# Reading a minibinder's interface with a DUF1993 protein

The starting design is a 77-residue helical minibinder set against a DUF1993 domain-containing protein from Xylariales. All structures and outcomes here come from computation, not from laboratory measurement.

Target sequence: MTTLYDLTIPFLTNALKAEQHILAQAEAFAAEKSIPITELLEARLAPDMWPLSQQIVITALHSAMTVAKLTGVAPPQINFGPAPLEDCKKYLAETLELLASVTPESVNGKEAQVVGAMMGPGAEAQMKALDYVEGYLKPNVFFHITTLYDILRSKGAPLGKKDFLSTFVRIQG

Starting design: MDPIEEFLKNTGSKDPPDMIMFQMDYMMESSGGDKELFRELRDLLVETIKANPDKTPEEISQIFSKKAQELIKEKRQ

The two are predicted to dock like this:
């Protein structure tokens, strides 16, 4: 049977690695076109949507928060605002290190355990850890990865679907 | 009305979770079950909102994040 670890940690690891790849593509694109990288990092799809740098940072924050909820270990300090390039890279790398440190034993067996989540002011939600991962975490991560991909595509970056999918598809190992 | 709820309502924030509510959830986990620390962090957010009446949720989030990190470091020493 697929475990909670199998549904969570490899998923987050692959997602953040996809973001590292996409960010490297963004850097290469910016250099090729003589565009300041800050122009890409500050770009948004709509005025009230978050910029590229924040879309990246929020997925690292989601990953760290999920590890904390599942393992009970307090998450690292990460700034919640838009970030310069160096910080985006740092947060992705540090969060990947955090994910690599999580053992199956620290997560498995907790599928039905209740976790809390703040869904609004004075509104805590209680849900099974499996429902949190499948119904809250994954939709949020995919939303933000797709948004950051689309921001870069809207700026002319030569990304294709393979740049998003390659870390998830395990065809050749 | 809860000052955080009033702030979010007045700024037209539409997307749950928005950044402020996500920060509160993250701070809840950062408190490690220390209810007094979590209460102090919530009070700090309220103070930040009140002290900065013309700031957007994005700006409040940034100000609060820096102050929250200092408070958490102080408590963990």

The binder's helix 2 lies across the target, with Phe22 and Tyr26 against a hydrophobic patch that includes target Leu61, Met65 and Phe80. Binder Asp25 and Glu29 form salt bridges with target Lys69. Helix 1 meets target Pro121, while helix 4 follows the target loop around Phe80.

Each design changes the binder of the best design so far and is compared with it.

## Helix 2 and its flanks

Which way does L8M+Q23M shift predicted affinity?

Result: Neither way; affinity is likely about the same, and the starting design stays. In helix 1, Met8 rests against target Pro121 as leucine does. In helix 2, Met23 takes over glutamine's contact with target Phe80. Both flexible side chains seem simply to fill the old roles.

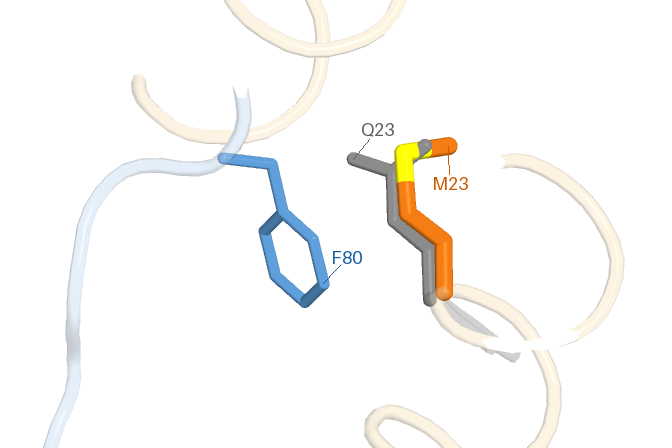
Q23M beside target Phe80, with the old side chain in gray, the new one in orange and the target in blue. Only one of the repeated predictions is pictured each time, with dashes for its possible hydrogen bonds; a bond that most other predictions lack is treated as absent in the text.

Is M24T bad news for predicted binding?

Result: Yes, predicted binding weakens, and the change is dropped. Either residue at this helix 2 position only grazes target Met118, but binder Met21 loses its contact with that methionine. Threonine, branched close to the backbone and less suited to helices, may disturb its neighbours.

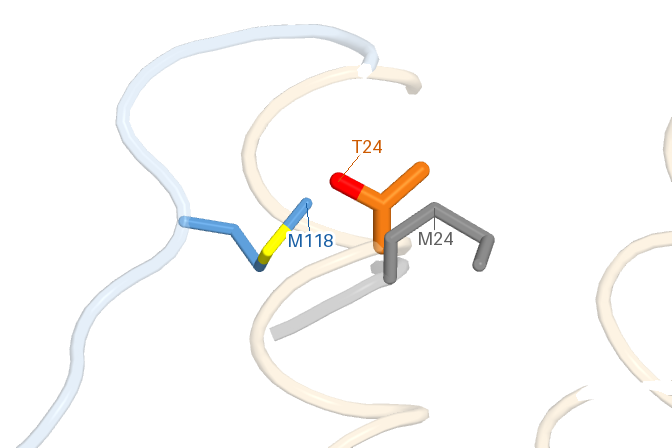
M24T with target Met118.

Should Q62E+I72L be avoided?

Result: Not necessarily; it is predicted to be about neutral, and is not kept. In helix 4, Glu62 retains glutamine's contact with target Pro82 and adds Gly81, though neither offers a charged partner. Leu72, like isoleucine, only brushes target Gln77.

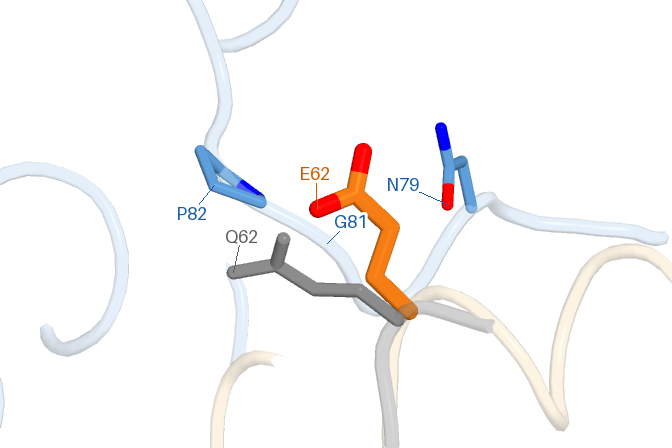
Q62E with target Asn79, Gly81 and Pro82.

Does M21L tighten or loosen the modelled complex?

Result: Neither to any clear degree, so Met21 stays. Leucine keeps this helix 2 position against target Gly120 and Pro121 and trades Met118 for Met119. This largely nonpolar loop appears to accept either hydrophobic side chain.

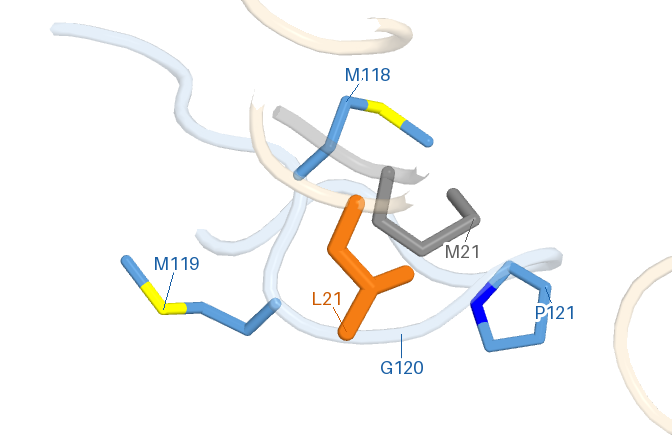
M21L with target Met118, Met119, Gly120 and Pro121.

## The middle of helix 2

Predict the direction in which F22M shifts affinity.

Result: Downward; affinity likely drops, and Phe22 stays. Methionine still reaches target Ile58, Leu61, His62 and Met65 but misses Phe80. Binder Tyr26 also loses target Leu61. A broad, rigid ring probably fills this hydrophobic patch better than a thin, flexible chain.

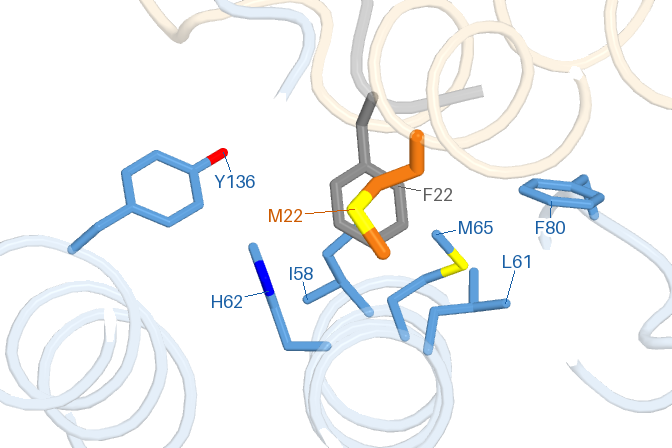
F22M with target Ile58, Leu61, His62, Met65, Phe80 and Tyr136.

Does F22I+D25F spell trouble for predicted binding?

Result: Yes, predicted binding falls sharply, and the pair is discarded. The binder cannot be placed reliably, so its new contacts are unknown. The changes remove both the ring in the hydrophobic patch and the carboxylate that pairs with target Lys69. Either loss could be responsible.

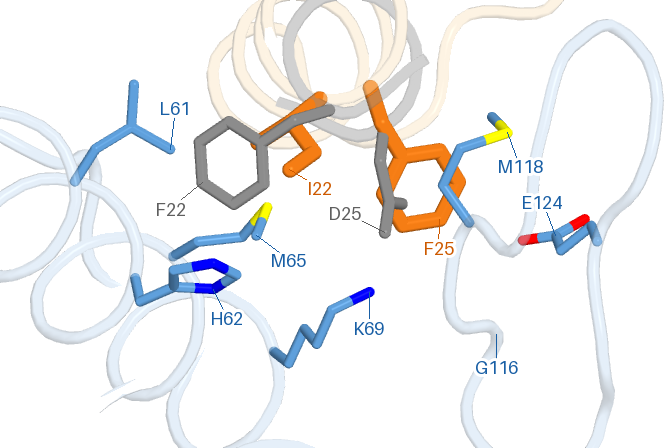
F22I+D25F with target Leu61, His62, Met65, Lys69, Met118 and Glu124.

## The approach to helix 2

Is D18G a change to avoid?

Result: Not necessarily; predicted binding holds about level, and Asp18 stays. This loop aspartate only skims target Trp50, and glycine makes no lasting contact. There seems to be little to lose here in this design.

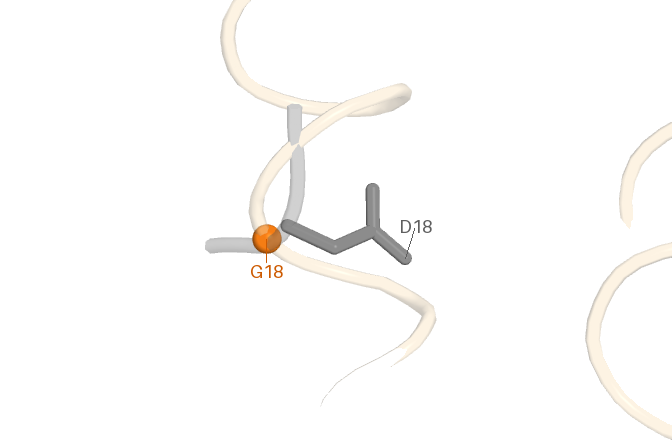
D18G, with no target residue near enough to be drawn.

In the computational model, does L8N+R76Y tighten or loosen the complex?

Result: It loosens the modelled complex and is set aside. Asn8 still meets target Pro121, though a polar amide suits that ring less than leucine does. In helix 4, Tyr76 gives up arginine's faint contact with target Ala74 and Gln77. Binder Met28 also loses target Met118. The blame cannot be divided between the changes.

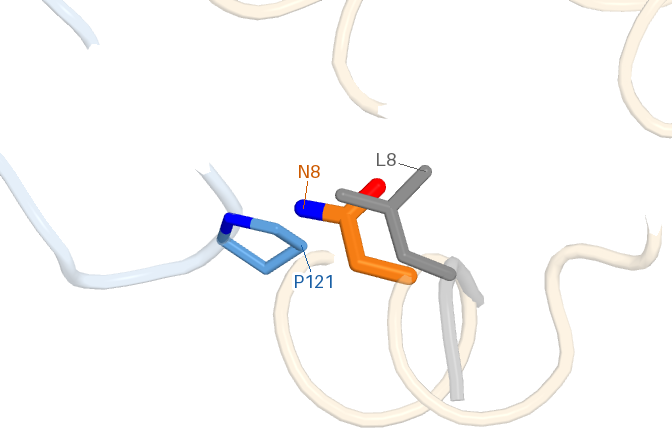
L8N with target Pro121.

Which way does P16Q+M21F move predicted affinity?

Result: Upward; affinity likely rises, and this becomes the best design so far. Where the loop proline has no lasting contact, Gln16 lies against target Asp48 and Trp50 and hydrogen-bonds to the Asp48 backbone. Phe21 keeps methionine's contacts with target Met118, Gly120 and Pro121 and adds Met119. The added hydrogen bond and the broader nonpolar surface may both help.

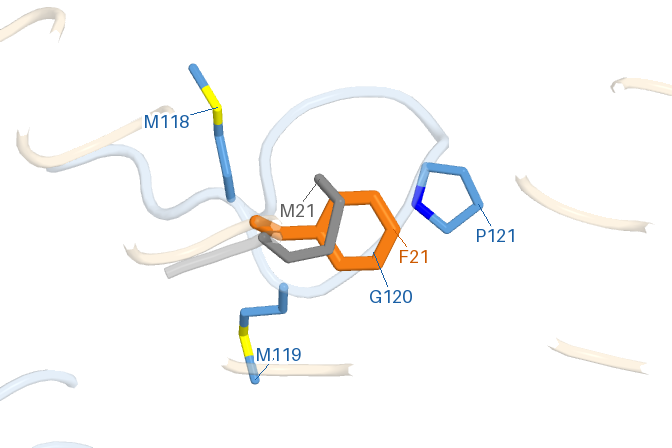
M21F with target Met118, Met119, Gly120 and Pro121.

## Charged and polar contacts

Is D25E bad news for predicted binding?

Result: Yes, binding is expected to weaken, so Asp25 stays. Glutamate keeps the salt bridge to target Lys69 and the hydrogen bond to the target Met118 backbone, and even escapes the nearby negative charge of target Glu124. However, binder Glu29 loses its salt bridge, and binder Lys14 and Gln16 lose contacts with target Asp48. The longer side chain may nudge the binder out of position.

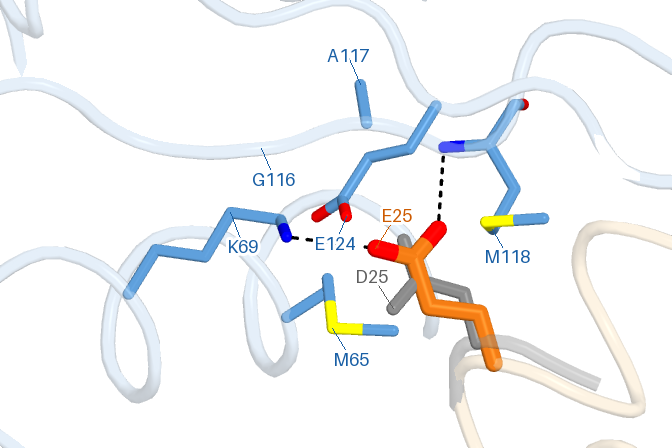
D25E with target Met65, Lys69, Ala117, Met118 and Glu124.

Should D25I be avoided?

Result: Yes, predicted binding drops steeply, and the change is rejected. Isoleucine still touches target Met65 and Met118 but forms neither the salt bridge nor the hydrogen bond. Taken with the glutamate result, this suggests that the site needs both aspartate's polar chemistry and its short reach.

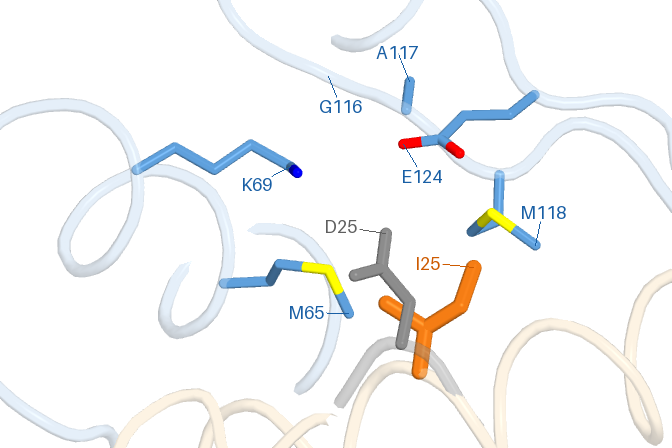
D25I with target Met65, Lys69, Ala117, Met118 and Glu124.

Does D2E+R42Q tighten or loosen the computed complex?

Result: It loosens the computed complex and is not kept. Near the binder's N-terminus, Glu2 loses aspartate's light touch on target Pro121. In helix 3, Arg42 hydrogen-bonds to that proline's backbone, whereas the shorter Gln42 only grazes the loop. That lost bond is a plausible cause, though neither change is tested alone.

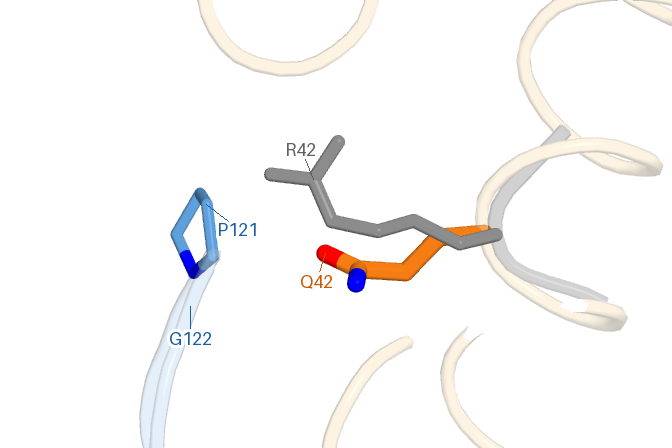
R42Q with target Pro121 and Gly122.

Predict the direction in which E29R+S65Q shifts affinity.

Result: Upward; affinity likely rises, and both changes enter the best design so far. Arg29 keeps glutamate's contacts with target Met65 and Pro75, but replaces the salt bridge to Lys69 with a potentially repulsive pairing. In helix 4, Ser65 by now only brushes target Phe80, whereas Gln65 lies along Asn79 and Phe80 and hydrogen-bonds to the Phe80 backbone. Glutamine's reach may offset the charge penalty, but the two effects are not separated.

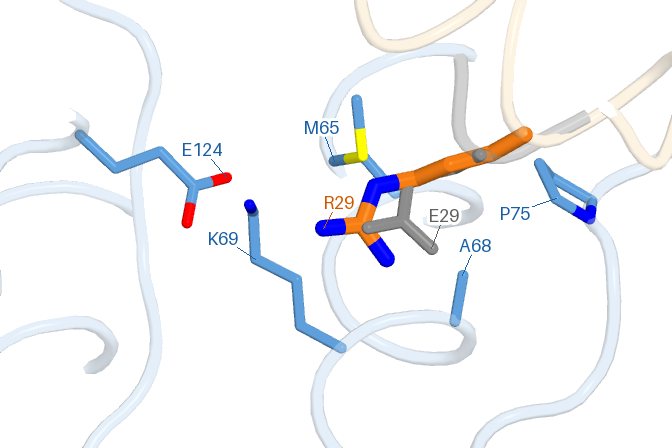
E29R with target Met65, Ala68, Lys69, Pro75 and Glu124.

## Along the face of helix 2

Does E5A+F22T harm predicted binding?

Result: Yes, severely, and the pair is dropped. In helix 1, Ala5 preserves glutamate's contact with target Pro121. Thr22 retains target Phe80 but loses Leu61, His62 and Met65. A small polar residue probably leaves the patch underfilled, in line with the methionine result, although E5A may contribute.

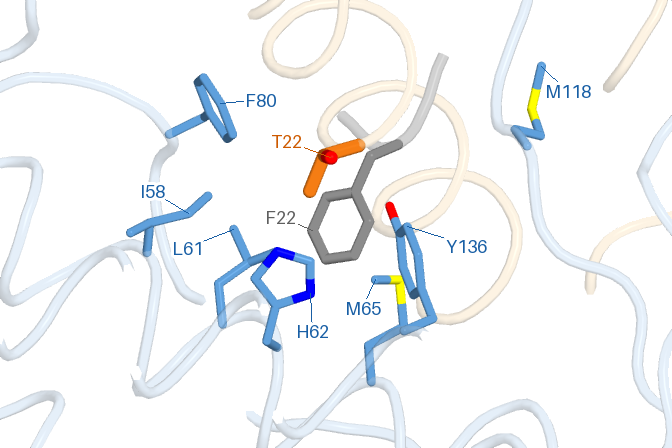
F22T with target Ile58, Leu61, His62, Met65 and Phe80.

Is F21M+R29G a pair to avoid?

Result: Yes, predicted binding falls a long way, so Phe21 and Arg29 stay. Met21 touches the same target residues as the ring does in the best design so far: Met118, Gly120 and Pro121. Gly29 loses target Met65 and nearly loses Pro75. Glycine may also destabilize the helix, but its share of the decline is not isolated.

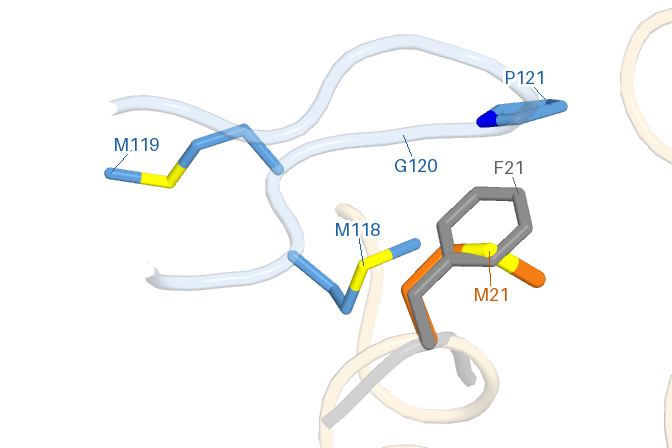
F21M with target Met118, Met119, Gly120 and Pro121.

In the computational model, does I20L tighten or loosen the complex?

Result: It tightens the modelled complex and is kept. Neither residue holds a contact with the target, so direct contacts do not explain the gain. Nearby, binder Asp15 gains hydrogen bonds to target Gln55 and the Trp50 backbone, while binder Met19 loses target Ile58. Leucine, which favors helices more than isoleucine does, may help position the preceding loop.

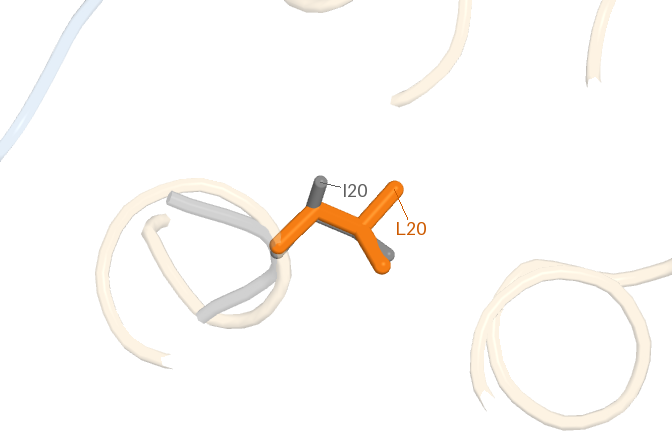
I20L, with no target residue close enough to appear.

## The whole interface

The best design overall carries P16Q+I20L+M21F+E29R+S65Q. It is predicted to bind far better than the starting design, and its interface is modelled with confidence.

Final design: MDPIEEFLKNTGSKDQPDMLFFQMDYMMRSSGGDKELFRELRDLLVETIKANPDKTPEEISQIFQKKAQELIKEKRQ

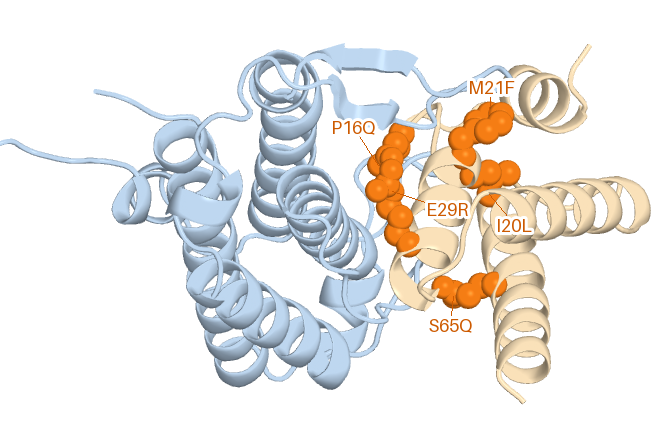
The final complex, with the target in pale blue, the binder in pale orange and the side chains that differ from the start as orange spheres.

The predictions favor a binder centered on helix 2. Position 22 suits a large aromatic ring against target Ile58, Leu61, His62, Met65 and Phe80, with binder Tyr26 alongside. Position 25 suits a short acidic side chain facing target Lys69. Position 21 takes a hydrophobic residue against the target loop from Met118 to Pro121, with phenylalanine in the best design. At position 29, both glutamate and arginine cover target Met65 and Pro75, and in the final model arginine also forms a salt bridge with target Glu124.

At the edges, the favored design uses polar side chains. Binder Asp15 and Gln16 hydrogen-bond to target Gln55 and His62 respectively, and binder Gln62 and Gln65 to the target Phe80 backbone. Behind the interface, leucine is preferred to isoleucine at position 20.

The predictions argue against shrinking Phe22, lengthening Asp25 or making it nonpolar, and placing threonine at position 24. Less certainly, because the changes come in pairs, they also discourage glycine at position 29, the loss of Arg42, and L8N+R76Y.